The surface this antibody covered was a set of short strands, edged by aspartate-rich loops, on a ribonuclease inhibitor-like protein from Siluroidei. All structures and binding effects here came from computation, not measurement.

The target sequence: MPAVQRLYNCGVSDEGCAALTSALRSNPSHLRELNLSDDNVGDSGVKSLPAVLENPLCKLEILGLSDCGVSDEGCAALTSALRSNPSHLRDLDLSCNNVGDSGVKCLSALKDDEHYKLQTLWV

The starting antibody Fv: VH: EVKLVESGGGLVKPGGSLKLSCAASGFTFSDYRMSWVRQSPEKRLEWVAEVTRVRGSKYYPDTVTGRFTISRDNAKNILYLEMSSLRSEDTAMYYCTRLHQLGIPQYNMDYWGQGTLVTVSA VL: DILLTQSPASLSASVGETVTITCRASENIYRALAWYQQKQGKSPQLLVYNADNLAEGVPSRFSGSGSDTQFSLKINTLQPEDFGTYYCQHLYSIPRTFGGGTKLEIK

Co-folded model of the target and the binder:
């Protein structure tokens, strides 16, 4: 893949997320921003993201998942992935999803912990 | 050149219904979230509806939930607002707006139409 | 819902003066604040996005500042075309709420 720092308007489904994460696993070190907002990602698509996010070569700083059909289940998967690789993600947009109190609390706990770089959480 | 042209406003009695349209041109309509914002006679602005670009998810404030329905036709580049059970407090100029995302999480209402007036009066 | 408290509600100023309008958010909205200008009989127009970025075509005498809960719009060296009403708005979350407006009138 060419060196890409920002991916916007991907037009992916949950299957497309799996294909995208498979491609990114091969060469994750250049990507800084990934915007999947408004795509039909769902919790199933979000569960493919840990394969990339947990990779220590992944230096993703900004992840957009606004209006992606994400619930607390997807938030749990993201939280687990971020605990495995805490060093780079700074901004996470989960606005316009079906995220309840438990999902917000899990992710907010990471934001409040100095071991993580997460600075901004949109819900 | 980006253009948003609203139509369908008018005078309606309380409890009545109206359907507003917004014709969009000069940009790729399906790449943007769209919204409706109303301005009361007292000049207060209120966001009243938003629809996302691909999934078509719809969001409303409590003031209009259950009464207003936003929809979009990406093939015709038209945004709609169906209003029912109208009340005197719904009297306002209704603007069609485009949400421009310049990056995560940058959302801006960068273009507004000229508005269409809705008057709800006995 | 996040409430935006905008002040002052109105002010009078002369051409050439510098004015500042403020907007306070009831919750942390980080930098997700926009400013709009509405001239009489016209629709609002975007002036500032993400707290301090000028929209295309906006003169440099306008500047936005602030973050989190406290924001300002400054207009240096007022021009005749700057008179009208100014609104802040947050785009941090749903619902997206506006401030009450500031009417800027020529003295």
């Amino acid at each position: 893949m060419p060196a890409v720092q920002r991916l916007y308007n991907c037009g992916v489904s949950d299957e497309g997320c799996a294909a995208l994460t498979s491609a990114l696993r091969s060469n994750p070190s250049h990507l800084r921003e990934l915007n999947l907002s408004d795509d039909n990602v769902g919790d199933s698509g979000v569960k493919s993201l840990p394969a990339v996010l947990e990779n220590p070569l992944c230096k993703l700083e900004i992840l957009g998942l606004s209006d992606c059909g994400v619930s607390d289940e997807g938030c749990a998967a993201l939280t687990s992935a971020l605990r495995s690789n805490p060093s780079h993600l700074r901004d996470l947009d989960l606005s316009c999803n079906n995220v309840g109190d438990s999902g917000v609390k899990c992710l907010s706990a990471l934001k409040d912990d100095e071991h993580y770089k997460l600075q901004t959480l949109w819900v | 050149e980006v253009k948003l042209v609203e139509s369908g406003g008018g005078l309606v009695k309380p409890g009545g219904s109206l359907k507003l349209s917004c014709a969009a041109s000069g940009f790729t309509f399906s790449d943007y979230r769209m919204s409706w914002v109303r301005q009361s006679p007292e000049k207060r602005l209120e966001w009243v509806a938003e629809v996302t670009r691909v999934r078509g998810s719809k969001y409303y404030p409590d003031t209009v939930t259950g009464r207003f329905t936003i929809s979009r036709d990406n093939a015709k580049n038209i945004l709609y607002l169906e209003m029912s059970s109208l009340r005197s407090e719904d009297t306002a100029m209704y603007y069609c707006t485009r949400l421009h995302q310049l990056g995560i999480p940058q959302y801006n209402m960068d273009y507004w139409g000229q508005g269409t007036l809705v008057t709800v009066s006995a | 819902d996040i409430l935006l408290t905008q002040s002052p509600a109105s002010l009078s100023a002369s051409v050439g003066e510098t004015v500042t309008i403020t907007c306070r958010a009831s919750e942390n909205i980080y930098r997700a604040l926009a400013w709009y200008q509405q001239k009489q009989g016209k629709s609002p127009q975007l002036l500032v996005y993400n707290a301090d970025n000028l929209a295309e075509g906006v003169p440099s005498r306008f500047s936005g500042s602030g973050s989190d809960t406290q924001f300002s719009l400054k207009i240096n060296t007022l021009q005749p075309e700057d008179f009208g009403t100014y609104y802040c708005q947050h785009l941090y979350s749903i619902p997206r709420t506006f401030g009450g407006g500031t009417k800027l009138e020529i003295k």

Numbering runs sequentially along each chain. Residues marked heavy or light are the antibody's.

The first variant changed heavy Arg53 to Leu and heavy Tyr107 to Phe. The arginine had hydrogen-bonded to target Ser37 and Asp38, while the tyrosine only skimmed the surface. The variant was predicted to bind about as well as the starting design, which remained the current lead. Heavy Leu53 still rested against target Asp38, suggesting that the lost hydrogen bonds contributed little.

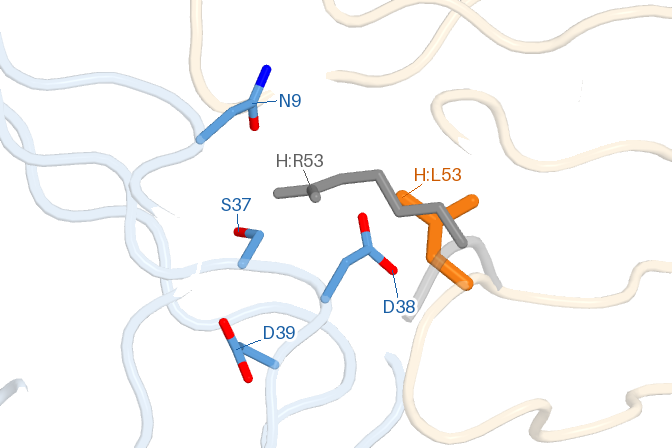
Heavy Arg53 to Leu near target Ser37 and Asp38, with the old side chain gray, the new one orange and target residues blue. Here and below, any dashes link polar atoms that lie close in one sampled model; the description keeps to bonds found in a majority of the models.

Next came heavy Thr52 to His, Ser57 to Phe, Ile104 to Pro and Pro105 to Lys. The first two had hydrogen-bonded to target Asp67, and the others lay against target Ile62 and Trp122, respectively. Built from the lead, this was a far weaker predicted binder. It had no reliable modelled placement, so contacts could not explain why.

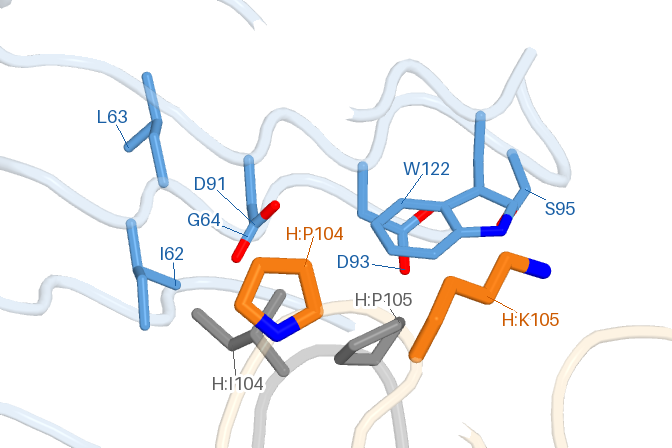
Heavy Ile104 to Pro and Pro105 to Lys, with target Ile62, Asp93 and Trp122.

Heavy Arg53 to Lys, at the contact with target Ser37 and Asp38, was paired with light Ser93 to Tyr, where the serine had no lasting contact. Set against the lead, this was a stronger predicted binder, and both substitutions were carried forward. The lysine stayed against target Asp38, and the tyrosine grazed target Trp122. Heavy Ile104 reached target Asp93, and light Tyr92 gained a backbone hydrogen bond to target Trp122, so the benefit may have come from the interface resettling.

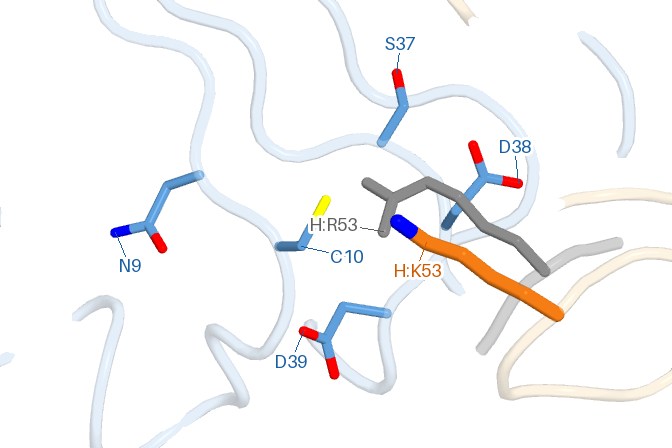
Heavy Arg53 to Lys beside target Ser37, Asp38 and Asp39.

Heavy Ser57 to Leu and Ile104 to Met followed. The serine had hydrogen-bonded to target Asp67; the isoleucine lay across the strands, its backbone bonded to target Tyr8. The variant was predicted to bind much more loosely. The leucine touched target Cys96, while the methionine shifted away from target Tyr8 toward Trp122. Heavy Arg55 also lost its bond to target Asn40, so either side of the interface could have been responsible.

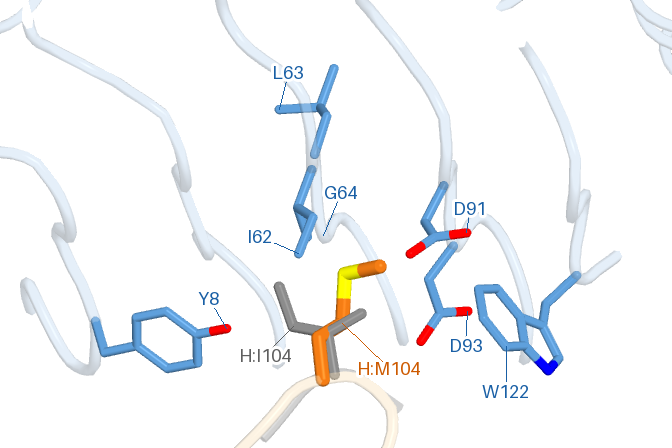
Heavy Ile104 to Met among target Tyr8, Ile62 and Trp122.

Heavy Gly103 to Pro altered a residue that only brushed target Arg6 and Tyr8. The result was a far weaker binder in the prediction. Proline pressed against target Tyr8, but neighboring heavy Ile104 lost its backbone bond to that residue and its contacts with target Gly64 and Asp93. The rigid ring probably pulled the loop off the strands.

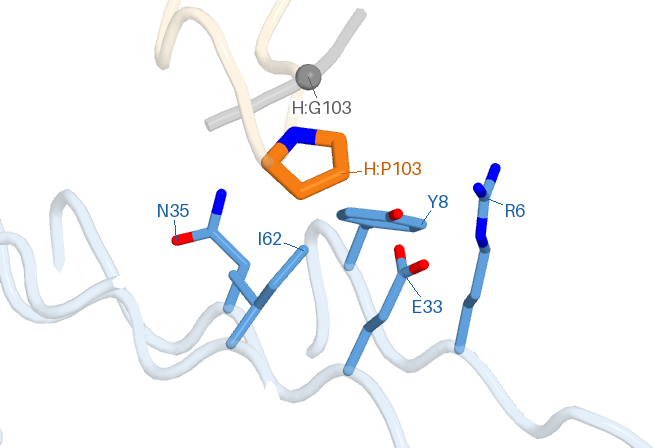
Heavy Gly103 to Pro near target Arg6 and Tyr8.

Heavy Ser57 to Glu replaced the hydrogen-bond partner of target Asp67, and heavy Leu102 to Ile changed a residue skimming target Arg6 and Tyr8. Against the lead, predicted binding was much weaker. The isoleucine gained a backbone bond to target Arg6, but the glutamate scarcely met target Asp67. Repulsion between the two acids was a plausible cause.

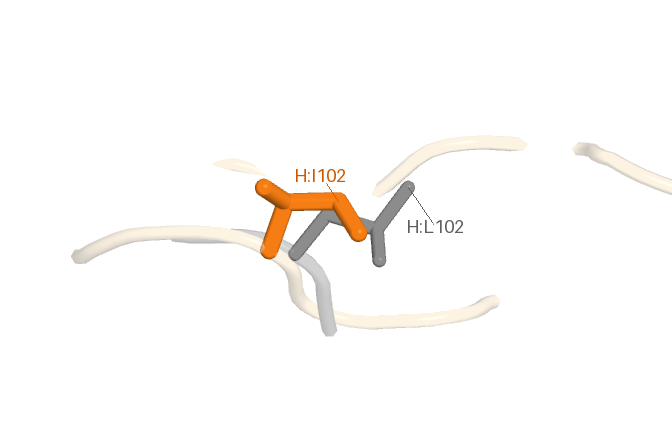
Heavy Leu102 to Ile, with no target residue near enough to be drawn.

Another variant combined heavy Arg33 to Gly, Thr52 to Val, Ile104 to Val and Pro105 to Lys. The arginine had formed a salt bridge with target Asp38 and a hydrogen bond with Ser66. The threonine bonded to target Asp67, and the other two covered the strands. This variant was expected to bind more loosely. Heavy Lys105 gained a salt bridge with target Asp93, but the glycine touched nothing steadily, and the valines lost target Asp67 and Tyr8. The new charge pair apparently could not offset those losses.

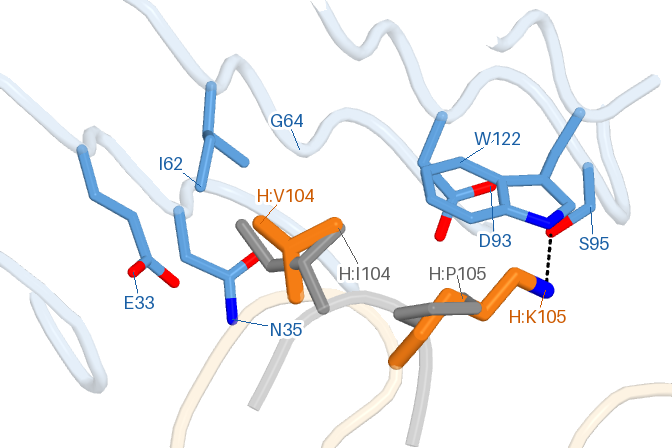
Heavy Ile104 to Val and Pro105 to Lys, with target Ile62, Asp93 and Trp122.

Heavy Thr52 to Leu and Ser57 to Asp replaced two partners of target Asp67. With them came heavy Leu102 to Trp, at the fringe near target Arg6, and Pro105 to Ser, against target Trp122. The outcome was a far weaker predicted binder, with no trustworthy position on the target. Facing target Asp67 with another acid may have contributed, though nothing isolated that effect.

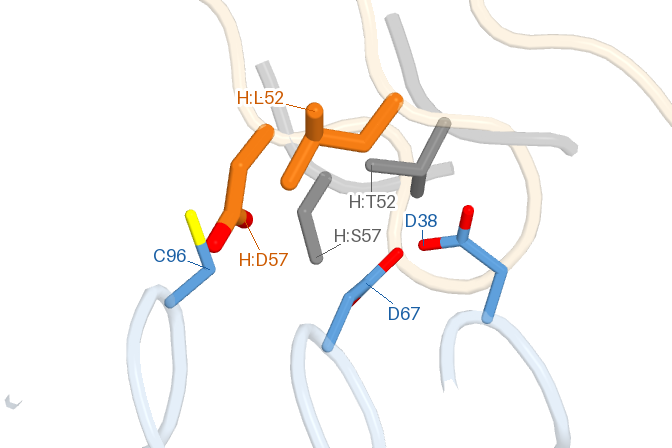
Heavy Thr52 to Leu and Ser57 to Asp around target Asp38, Asp67 and Cys96.

Heavy Arg33 to Phe and Lys53 to Asn removed two positive charges beside target Asp38. They accompanied heavy Ile104 to Leu, on the strands, and light Tyr30 to Met, which had grazed target Thr120. Compared with the lead, this was a much weaker computed binder. The complex was too uncertain to read, although leaving target Asp38 without its charged partners could have been costly.

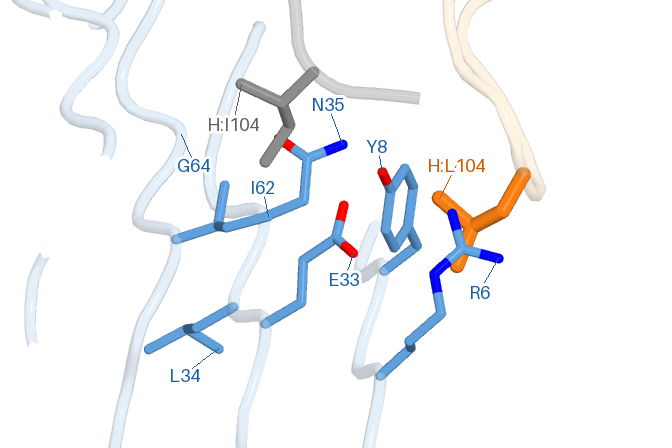
Heavy Ile104 to Leu, overlaid on the lead's pose, near target Tyr8, Asn35 and Ile62.

Heavy Arg55 to Thr changed a residue that had made a salt bridge with target Asp67 and a hydrogen bond with Asn40. The variant was predicted to bind more tightly and became the current lead. Threonine bonded to target Asp67 through both backbone and side chain, and the backbone of heavy Lys53 joined in. The shorter residue probably let the loop wrap around the aspartate. This evidently outweighed losing the salt bridge and two other bonds, from heavy Ser57 to target Asp67 and from heavy Ile104 to target Tyr8.

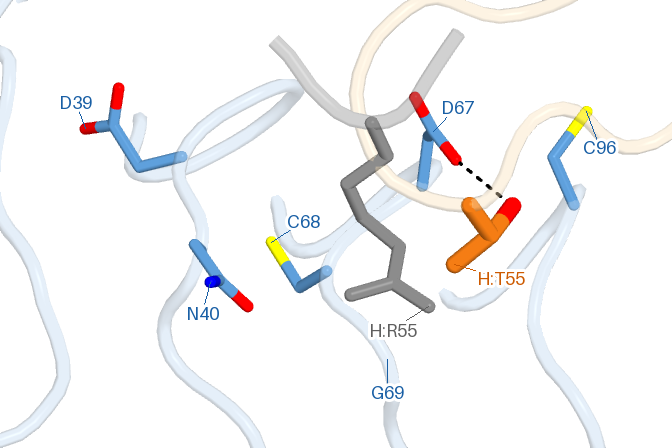
Heavy Arg55 to Thr beside target Asn40, Asp67 and Cys96.

Heavy Tyr59 to Ile, Gly103 to Glu and Ile104 to Phe were then combined with light Tyr93 to Ser. The heavy tyrosine had rested on target Cys96, the glycine grazed target Tyr8, the isoleucine covered the strands, and the light tyrosine brushed target Trp122. This was a stronger predicted binder, and all four were kept, restoring the original light chain. Heavy Ile59 held onto target Cys96, and heavy Glu103 formed a salt bridge with target Arg6. Heavy Phe104 spanned target Tyr8 to Trp122 and recovered the backbone bond to Tyr8. The charge pair and broad ring both plausibly helped, but neither was tested alone.

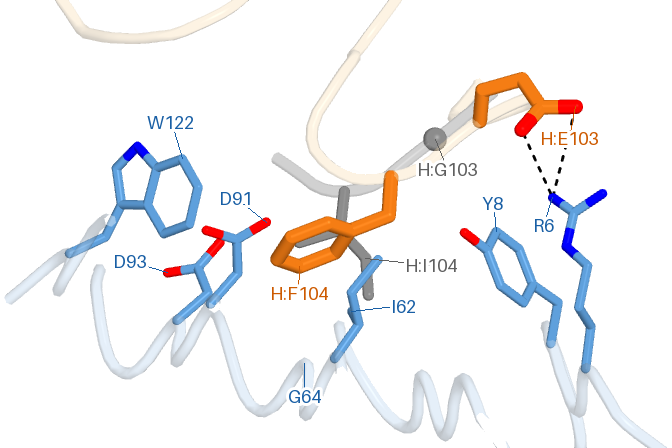
Heavy Ile104 to Phe and Gly103 to Glu, with target Arg6, Tyr8, Ile62 and Trp122.

Heavy Gln101 to Tyr and Pro105 to Val changed residues that had bonded to target Asn35 and lain against target Trp122, respectively. Next to the new lead, predicted binding was far weaker. The tyrosine kept the hydrogen bond, but the valine left target Trp122, and both heavy Phe104 and light Tyr92 lost backbone bonds to the target. The proline may have been holding its loop in shape.

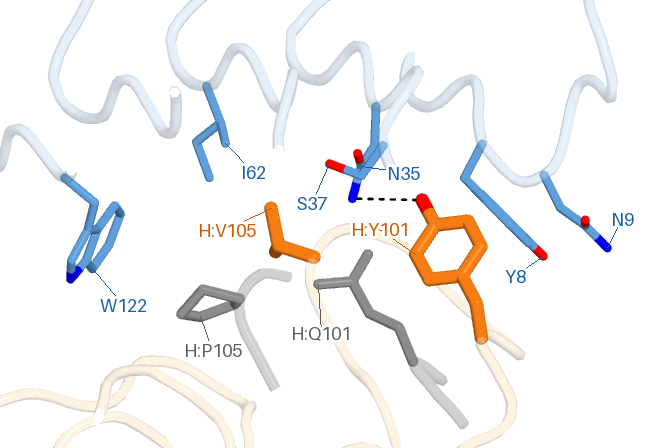
Heavy Gln101 to Tyr and Pro105 to Val near target Asn35 and Trp122.

Heavy Gly56 to Pro affected a residue in only faint contact with target Asp67. The variant was predicted to bind much like the lead and was not kept. The proline stayed peripheral while its neighbors gained a few contacts, suggesting that this turn could accommodate the ring.

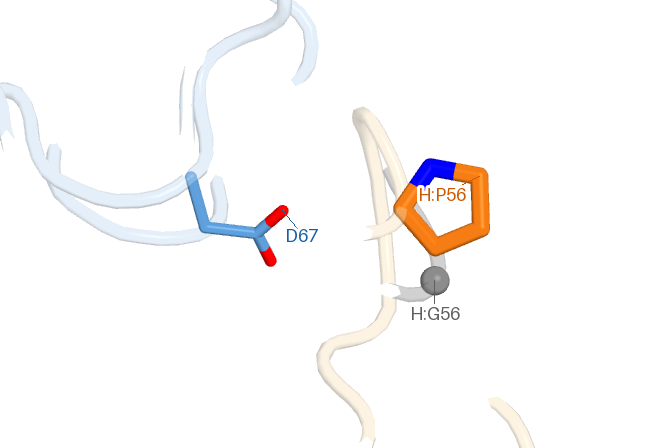
Heavy Gly56 to Pro beside target Asp67.

Heavy Ser57 to Asn, now against target Cys96, came with light Tyr92 to Phe, where the tyrosine had bonded to target Thr120 and Trp122. Predicted binding was neither stronger nor weaker, and the lead stood. Asparagine kept the cysteine contact. Phenylalanine lost the hydrogen bond to target Thr120 but retained its hold on Trp122, so the hydroxyl seemed dispensable.

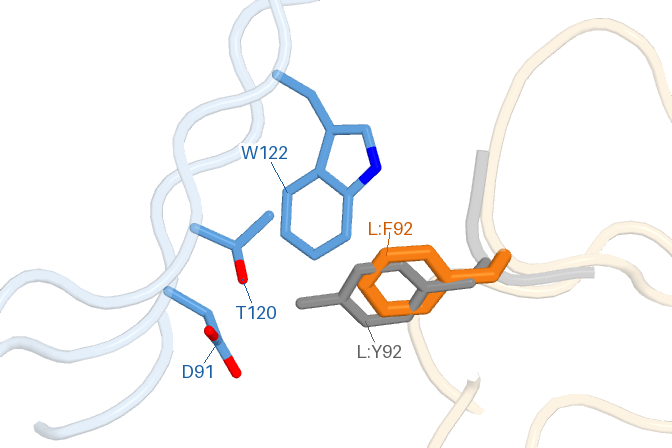
Light Tyr92 to Phe with target Thr120 and Trp122.

The best design overall carried heavy Arg53 to Lys, Arg55 to Thr, Tyr59 to Ile, Gly103 to Glu and Ile104 to Phe. It was predicted to bind far better than the start, with a confidently modelled interface.

Its sequence: VH: EVKLVESGGGLVKPGGSLKLSCAASGFTFSDYRMSWVRQSPEKRLEWVAEVTKVTGSKIYPDTVTGRFTISRDNAKNILYLEMSSLRSEDTAMYYCTRLHQLEFPQYNMDYWGQGTLVTVSA VL: DILLTQSPASLSASVGETVTITCRASENIYRALAWYQQKQGKSPQLLVYNADNLAEGVPSRFSGSGSDTQFSLKINTLQPEDFGTYYCQHLYSIPRTFGGGTKLEIK

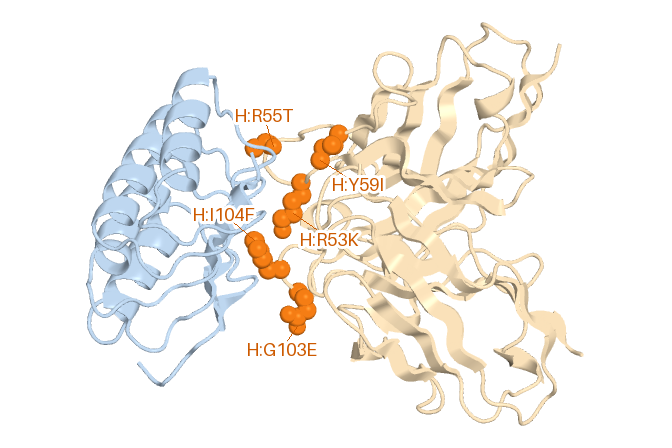
The final complex, with the target pale blue, the antibody pale orange and side chains that differ from the start as orange spheres.

On the target's acidic loops, the predictions favored heavy Arg33 paired with target Asp38, lysine alongside at heavy 53, and small hydroxyl-bearing residues at heavy 52 and 55 around target Asp67. Heavy 57 and 59 covered target Cys96, the former with a neutral polar side chain and the latter with a hydrophobic one. On the strands, they favored an acid at heavy 103 facing target Arg6, a broad ring at heavy 104, and heavy Pro105 and an aromatic light 92 against target Trp122.

The clearest thing to avoid was proline at heavy 103. Acidic or bulky hydrophobic residues at heavy 57, and replacements of heavy Arg33, Thr52 or Pro105, also appeared only in weaker predicted binders, though always alongside other substitutions.